The site on this target, a DUF2750 domain-containing protein from Chitinophaga, mixes greasy side chains with acidic ones. A binder has to cover leucine, valine and tyrosine without burying the neighboring carboxylates unpaired. Here the binder is a nanobody, numbered sequentially along its chain. Every structure and outcome below is computed, not measured.

Target: MIDQEEIDNLLAASALDRVEYCIEQIVEAAQVWVLGTESGFTMFTQDEQGVFPVWPYAEFAELLRTGEEKPEAIALERFLQHYLPHFKEQGYKIAIMPLPTGKGVVVSTHDFAEYIQVAQEADDAF

Starting nanobody: QVQLVESVGGLVQPGDSLRLSCAASGPAERIYNMAWFRQVPGKEREFVSHIFFESIAVYADSVEGRFTISRDSAKRTVYLQMNTLAPEDTAAYYCAARLGRRPLSSNPEDFDSWGQGTLVTVSS

A model of the two together, with the target as the first chain:
Amino acid sequence: MIDQEEIDNLLAASALDRVEYCIEQIVEAAQVWVLGTESGFTMFTQDEQGVFPVWPYAEFAELLRTGEEKPEAIALERFLQHYLPHFKEQGYKIAIMPLPTGKGVVVSTHDFAEYIQVAQEADDAF
Amino acid sequence: QVQLVESVGGLVQPGDSLRLSCAASGPAERIYNMAWFRQVPGKEREFVSHIFFESIAVYADSVEGRFTISRDSAKRTVYLQMNTLAPEDTAAYYCAARLGRRPLSSNPEDFDSWGQGTLVTVSS
């Protein structure tokens, strides 16, 4: 759970800071937040590209909720092993931490997985 | 040791475009992180853009929407396409590489290798 001061800081943060924060927190918590519905997950379109948005905490996902969808947590390992291959097959990319103040950085599913691994390795190294 | 060589910059008019390149040579099997910084004399180096691997690109607020970073992994080259140039973009531009499998950074101290710099002048 995060407080409003942290939310406000990230709303004002640069794209680099949002990417680093999002990935770091996803790795630390070993989970990814998404917006879910009864029938699946919310997808966005950016520049004619279907993108799947991800967040580090429910509170950030909630900022972009517009209807009956709700924040849902997915275990990171399950996201990487089950969801990413599905998104790749469908031609989707990942949008990292979109907020009302800035679009998420859009990355391939392959590069997303690579970057998660980089963050996991950095977390283990001193 | 990775060595970085920037293309020749230039003198351009406001609104013009210019494309910089930076070629990496040396032993590294894979260079995950390449970035551009710029520096006006008397000021600290300013972050411009960073690309991780092939698609994760981030930009300083002052250049987002006008500049595009890209890379050609086959030639180990990173590019900076600079559009809609303005006098405040006048600076020495440096490419940089962060070796190893390391995360994105905007901090010059996190980069292991640097080019010699190339001057871009946008007339006022």
């Amino acid at each position: 759970m995060i407080d409003q001061e942290e939310i406000d800081n990230l709303l004002a943060a640069s794209a680099l800071d949002r990417v680093e924060y999002c990935i770091e927190q996803i790795v630390e918590a070993a989970q990814v937040w998404v917006l879910g519905t009864e029938s699946g997950f919310t997808m966005f379109t950016q520049d004619e590209q279907g993108v799947f948005p991800v967040w580090p905490y429910a509170e950030f996902a909630e900022l972009l909720r517009t209807g009956e969808e709700k924040p849902e947590a997915i275990a990171l390992e399950r996201f990487l092993q089950h969801y990413l291959p599905h998104f790749k097959e469908q031609g989707y990319k990942i949008a990292i931490m979109p907020l009302p103040t800035g679009k998420g950085v859009v990355v391939s599913t392959h590069d997303f997985a690579e970057y998660i691994q980089v963050a996991q390795e950095a977390d283990d190294a001193f | 040791q990775v060595q970085l060589v920037e293309s020749v910059g230039g003198l351009v008019q406001p609104g013009d475009s210019l494309r910089l390149s930076c070629a990496a040579s040396g032993p590294a099997e894979r260079i995950y992180n390449m970035a551009w910084f710029r520096q006006v004399p008397g000021k600290e180096r300013e972050f411009v853009s960073h690309i991780f691997f092939e698609s994760i690109a981030v930009y300083a607020d002052s250049v987002e929407g006008r500049f595009t970073i890209s890379r050609d992994s086959a030639k180990r080259t990173v590019y900076l396409q600079m559009n809609t140039l303005a006098p405040e973009d006048t600076a020495a531009y440096y490419c940089a590489a962060r070796l190893g499998r390391r995360p994105l950074s905007s901090n010059p101290e996190d980069f292991d290798s640097w080019g010699q710099g190339t001057l871009v002048t946008v007339s006022s």

The site consists mainly of two helical stretches, one carrying the target's L16, V19 and E20, the other its D111, E114, Y115, V118 and E121. A strand bearing V107 lies alongside. The nanobody approaches mostly through its CDR2 and CDR3 loops. Each trial mutates the best design so far, called the baseline.

## Trial 1: position 57

The mutation is A to K at position 57 in CDR2, where alanine only grazes the target's V105. The predicted grip tightens, and K57 joins the baseline. Lysine makes the same faint contact, so the contacts do not explain the gain. A positive charge may simply suit an acidic target.

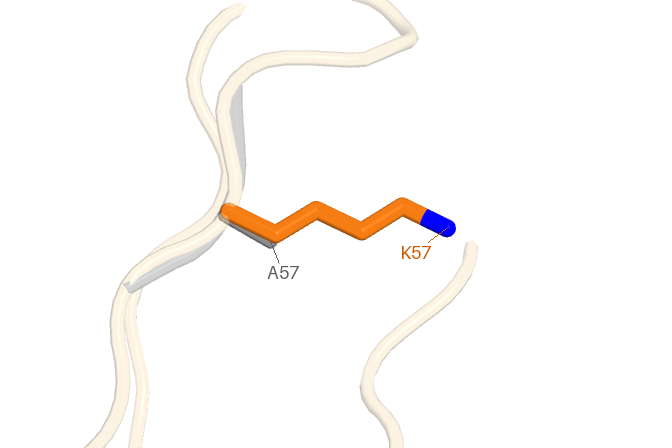
A to K at position 57, with the old side chain gray and the new one orange; target residues, blue in close-ups, are too distant to be drawn here. Here and below, any dashes link polar atoms that lie close in one sampled model; a bond that most other predictions lack is treated as absent in the text.

## Trial 2: positions 55 and 56

CDR2 takes S to R at position 55 and I to A at position 56. The serine hydrogen-bonds to the target's D111 and the backbone of S108, while the isoleucine rests against V107, D111 and Y115. Predicted binding suffers badly, with no reliable pose, and the baseline stands. Arginine may be too large for the serine's niche, and alanine may leave a hollow. Either could account for the loss.

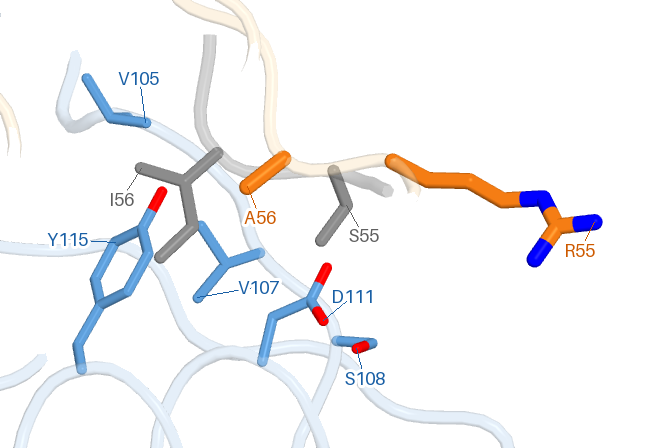
S to R at position 55 and I to A at position 56, with target V107, S108, D111 and Y115.

## Trial 3: positions 58 and 105

This trial pairs V to P at position 58 in CDR2 with S to M at position 105 in CDR3. The valine leans on the target's L16, which the serine just brushes. Against the baseline, the variant is predicted to bind far more weakly, and it is dropped. Its placement is uncertain. Proline could distort the backbone, or methionine could crowd L16.

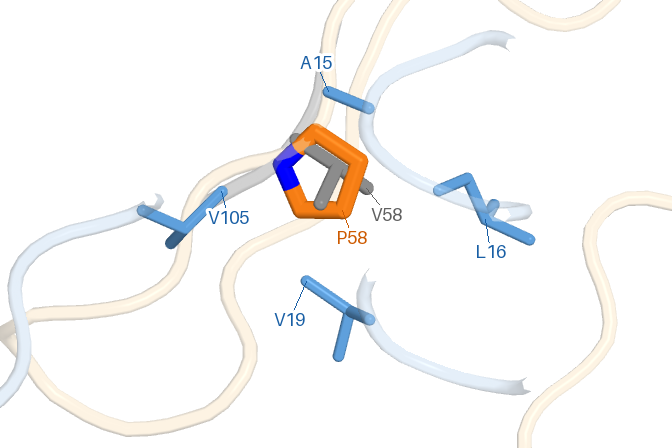
V to P at position 58, laid onto the earlier design's pose, with target A15, L16, V19 and V105.

## Trial 4: position 56

The mutation is I to R at position 56, replacing the side chain that lies against the target's V107, D111 and Y115. The new sequence is expected to bind much more loosely and finds no dependable pose, so I56 stays. An acid nearby does not guarantee room for arginine. This spot probably needs a compact hydrophobic filling, which neither arginine nor the earlier alanine supplies in full.

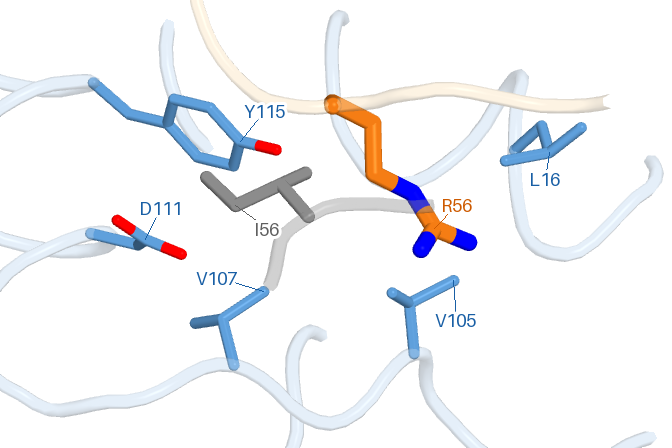
I to R at position 56, with target V107, D111 and Y115.

## Trial 5: positions 53 and 98

The binder receives F to G at position 53 in CDR2 and R to Y at position 98 in CDR3. The phenylalanine lies against the target's H110 and D111, and the arginine has no lasting contact. The modelled hold strengthens, and both mutations carry forward.

G53 only skims D111 and Y98 stays off the target, but the binder's S55 now nestles against V107. Removing the ring may let CDR2 settle differently, though the tyrosine could also help indirectly.

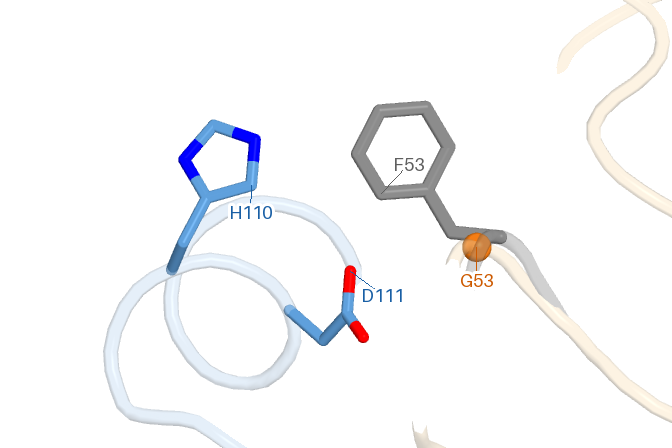
F to G at position 53, with target H110 and D111.

## Trial 6: positions 53 and 101

Next come G to E at position 53 and R to G at position 101. The glycine sits at the edge of the target's D111. The arginine, in CDR3, hydrogen-bonds to Q117, lies over V118 and forms a salt bridge with E121. The pair looks very harmful to predicted binding, leaves the pose unresolved and is discarded. Adding an acid and removing a base both plausibly work against this acidic helix.

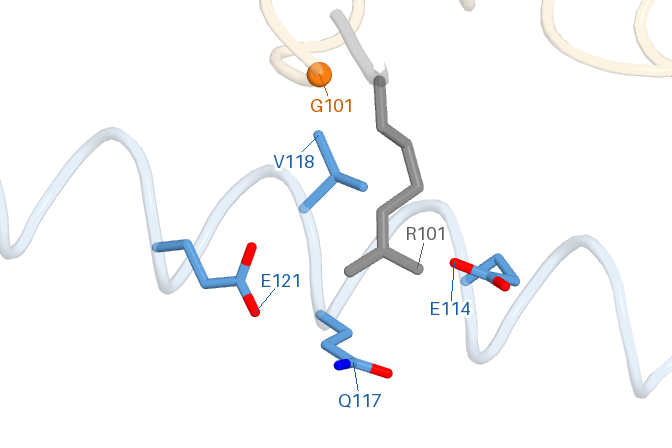
R to G at position 101, with target E114, Q117, V118 and E121.

## Trial 7: positions 52 and 57

The mutations are F to P at position 52 and K to R at position 57, both in CDR2. The phenylalanine covers the target's E114, Y115 and V118, while the lysine hardly reaches V105. The variant is predicted to be far weaker than the baseline, has no convincing pose and is set aside. Losing the ring seems the likelier cause, since arginine preserves the lysine's charge, but neither mutation is tested alone.

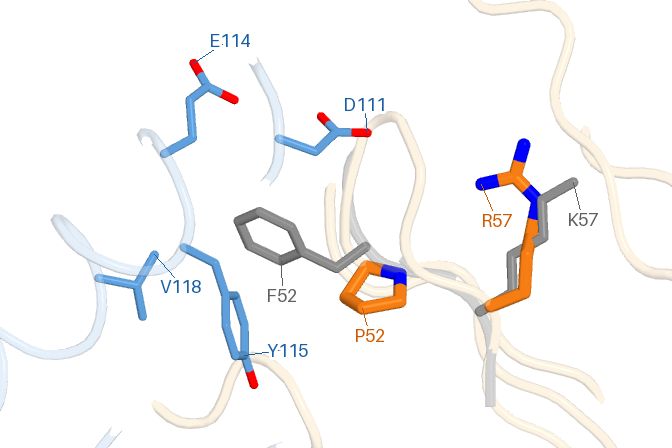
F to P at position 52 and K to R at position 57, laid onto the earlier design's pose, with target E114, Y115 and V118.

## Trial 8: position 104

CDR3 takes L to P at position 104. The leucine fits among the target's L16, V19 and Y115, and its backbone hydrogen-bonds to Y115. This sequence is computed to bind much less tightly, with no trustworthy arrangement, so L104 remains. Proline has less hydrophobic reach, restricts the backbone and lacks an amide hydrogen, any of which could upset the fit.

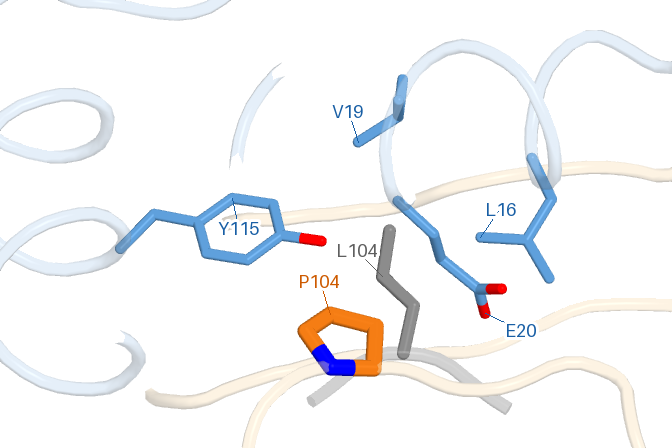
L to P at position 104, with target L16, V19, E20 and Y115.

## Trial 9: positions 55 and 106

Here S to A at position 55 accompanies S to R at position 106 in CDR3. The binder's S55 now touches the target's V107 and hydrogen-bonds to S108 and D111, whereas its S106 only grazes L16. The predicted grip loosens sharply, no firm pose emerges, and the baseline is kept. Alanine lacks the hydroxyl that serine uses for hydrogen bonding, although a bulky arginine near L16 could also be responsible.

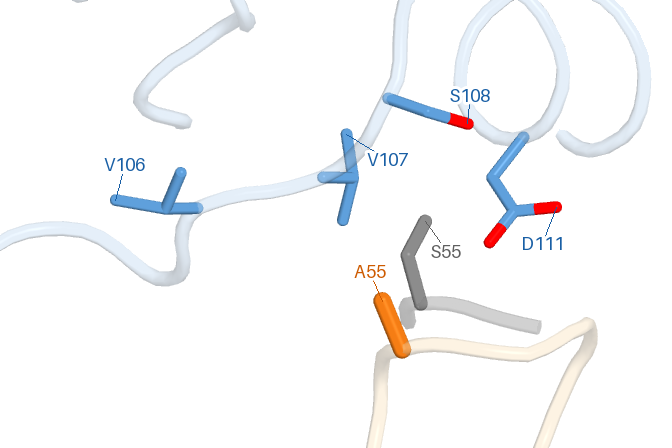
S to A at position 55, with target V106, V107, S108 and D111.

## Trial 10: position 55

The mutation is S to D at position 55, again replacing the hydrogen-bonding partner of the target's S108 and D111. It appears to damage modelled binding severely, leaving the nanobody without a settled position, and is rejected. Aspartate is polar, but its charged side chain cannot donate a hydrogen bond as serine does, and it probably repels D111.

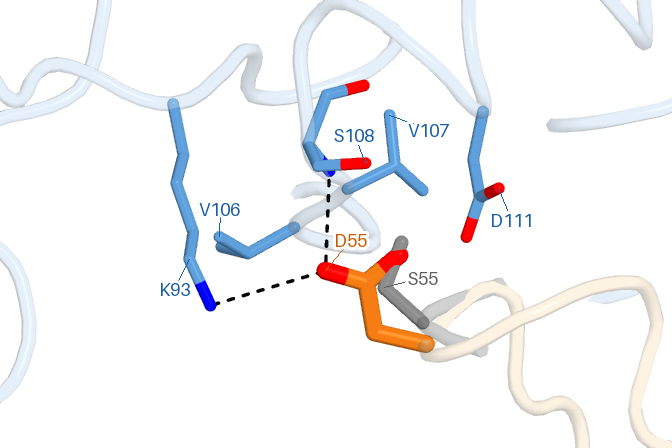
S to D at position 55, with target K93, V107, S108 and D111.

## Trial 11: positions 52 and 104

This trial combines F to V at position 52 with L to D at position 104. Both original side chains touch the target's Y115, with phenylalanine also reaching E114 and V118, and leucine reaching L16 and V19. Predicted binding falls far below the baseline, with no credible pose, and neither mutation is kept. Valine offers less surface, while aspartate would bring charge into a greasy patch, so both are suspects.

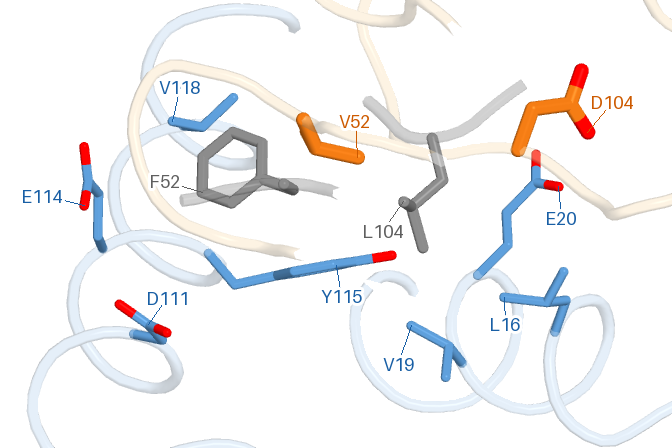
L to D at position 104 and F to V at position 52, with target L16, V19, E114, Y115 and V118.

## Trial 12: positions 55 and 58

The mutations are S to T at position 55, beside the target's V107, S108 and D111, and V to L at position 58, against its L16. The resulting sequence is expected to bind far more loosely and cannot be placed reliably, so the baseline holds. Each mutation keeps the chemistry and adds just one carbon. At least one of these positions therefore seems sensitive to size or shape.

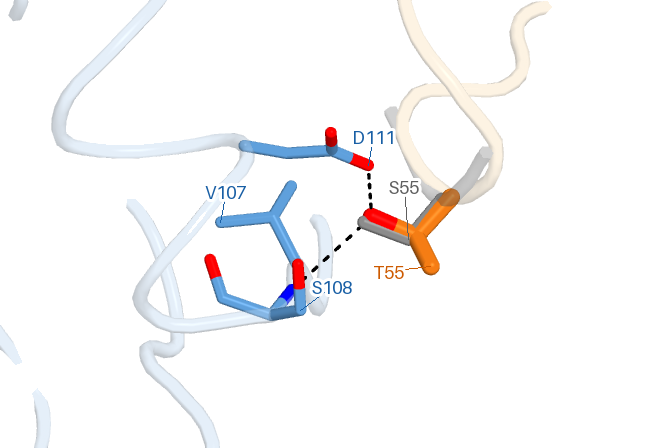
S to T at position 55, with target V107, S108 and D111.

## Trial 13: positions 32 and 99

The binder is given Y to L at position 32 in CDR1 and L to T at position 99 in CDR3. The tyrosine brushes the target's E114, and the leucine makes no consistent contact. The computed grip tightens, and both mutations enter the baseline.

L32 lightly touches E114 and V118, while T99 stays clear. Elsewhere, the binder's R101 loses its hydrogen bond to Q117, P103 leaves V118, and L104 loses its packing on L16. These contacts do not account for the gain, which may come from how the loops support each other.

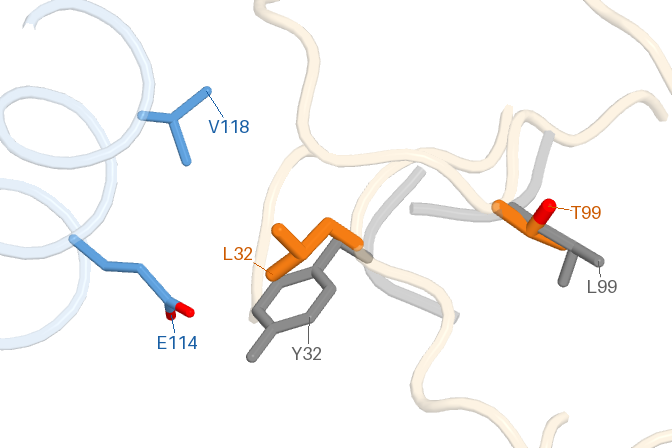
Y to L at position 32 and L to T at position 99, with target E114 and V118.

## Trial 14: position 106

The mutation is S to D at position 106, where serine makes only glancing contact with the target's L16. It seems to help predicted binding, and D106 is carried forward. Aspartate now sits against L16, while the binder's framework residue F47 loses its contact there. No new salt bridge to the target appears, so the benefit may come from closer fit or a steadier CDR3.

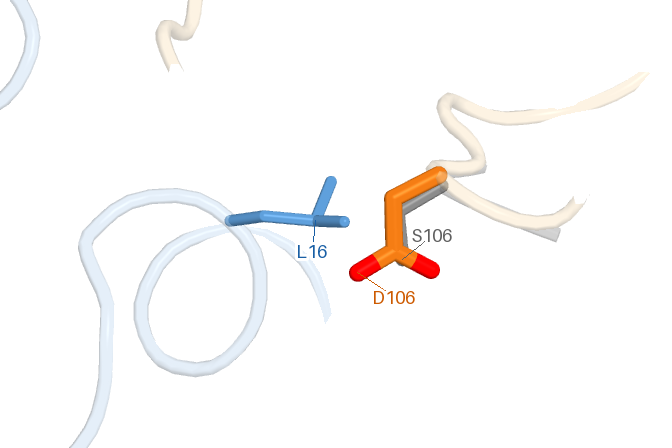
S to D at position 106, with target L16.

## Trial 15: positions 52 and 101

F to V at position 52 is now paired with R to A at position 101. The phenylalanine spans the target's E114, Y115 and V118. The arginine forms salt bridges with E114 and E121 and lies across V118. The variant is predicted to bind far more weakly than the baseline and is not retained.

The pose shifts. V52 packs against Y115 and hydrogen-bonds to it through the backbone, A101 meets the target's A122, and the binder's R30 engages E114 and Q117. Meanwhile, the binder's S55 loses a hydrogen bond to S108, I56 leaves D111, and P103 leaves Y115. The new contacts apparently cannot make up for removing the ring and the salt bridges together.

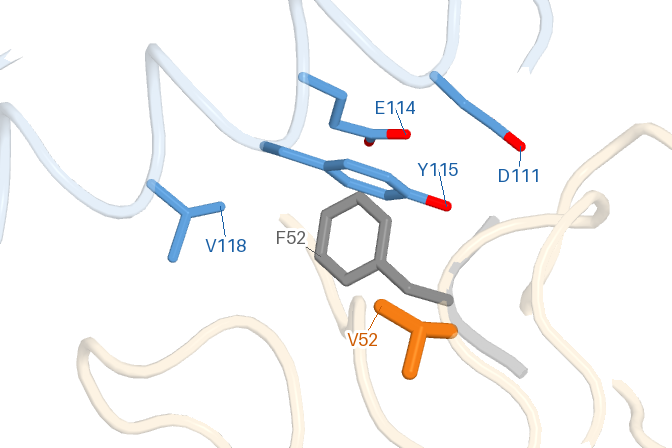
F to V at position 52, with target D111, E114, Y115 and V118.

## Trial 16: position 58

The mutation is V to M at position 58, where valine rests on the target's L16. The methionine sequence is modelled as binding much more loosely, without a well-defined pose, so V58 stays. Methionine is also hydrophobic, which points to shape as the problem. A short, branched side chain may fit best, consistent with the earlier proline and leucine variants.

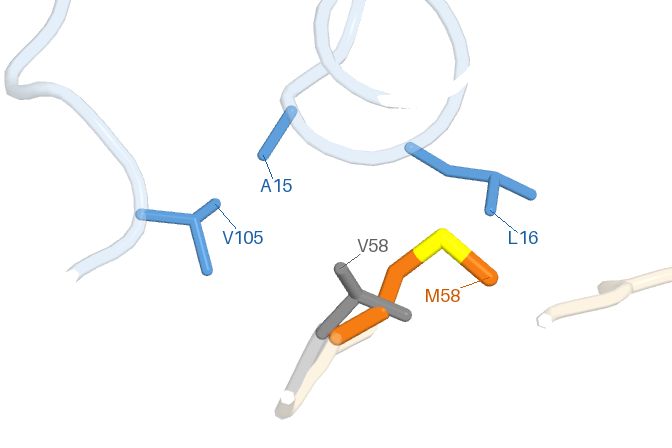
V to M at position 58, laid onto the earlier design's pose, with target A15, L16 and V105.

## Trial 17: positions 103 and 106

CDR3 takes P to S at position 103 and D to E at position 106. The proline contacts the target's Y115, and the aspartate its L16. The predicted hold weakens, and the baseline is unchanged. S103 still meets Y115 and adds a hydrogen bond to E20, while E106 remains against L16. The added bond may not repay the loss of proline's rigidity, or glutamate may be too long.

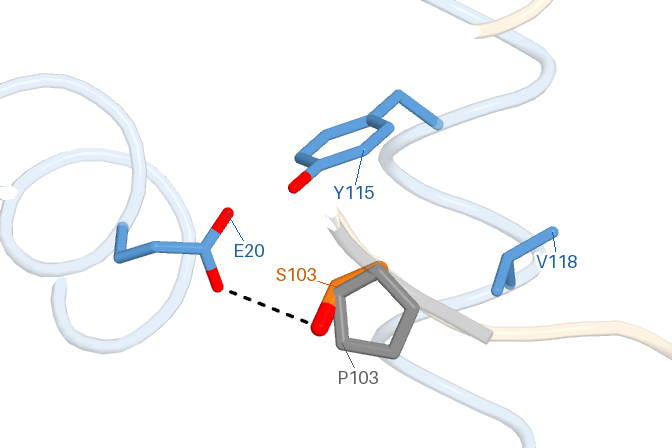
P to S at position 103, with target E20, Y115 and V118.

## What this target wants

The best design is the baseline from trial 14, carrying L32, G53, K57, Y98, T99 and D106. It is predicted to bind far better than the starting nanobody, with a confidently modelled interface.

Final nanobody: QVQLVESVGGLVQPGDSLRLSCAASGPAERILNMAWFRQVPGKEREFVSHIFGESIKVYADSVEGRFTISRDSAKRTVYLQMNTLAPEDTAAYYCAAYTGRRPLSDNPEDFDSWGQGTLVTVSS

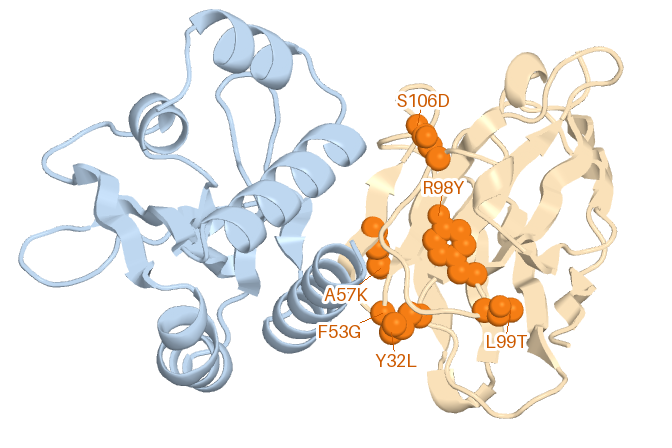
The final complex, with the target pale blue, the binder pale orange and the side chains that differ from the start as orange spheres.

The predictions favor a closely fitted hydrophobic center. The binder's F52, I56, P103 and L104 gather around the target's Y115, while V58 and L104 cover its L16. Single mutations support keeping isoleucine at 56, valine at 58 and leucine at 104. The case for the ring at 52 and the proline at 103 rests on paired mutations and is less certain.

On the polar side, the predictions favor a small hydroxyl at binder position 55, where serine hydrogen-bonds to the target's S108 and D111. Every variant replacing it fares much worse, though only aspartate is tried alone. Positive charge appears to suit the acidic helix: in the final model, the binder's R101 pairs with E114 and E121, and its R30 with E114.

The predicted gains come from the margins, including lysine at binder position 57 and aspartate at 106, so the value of a charge depends on where it sits. The predictions argue against charge at 55 or 56, extra length at 58, proline at 104, and removing the ring at 52 together with the arginine at 101.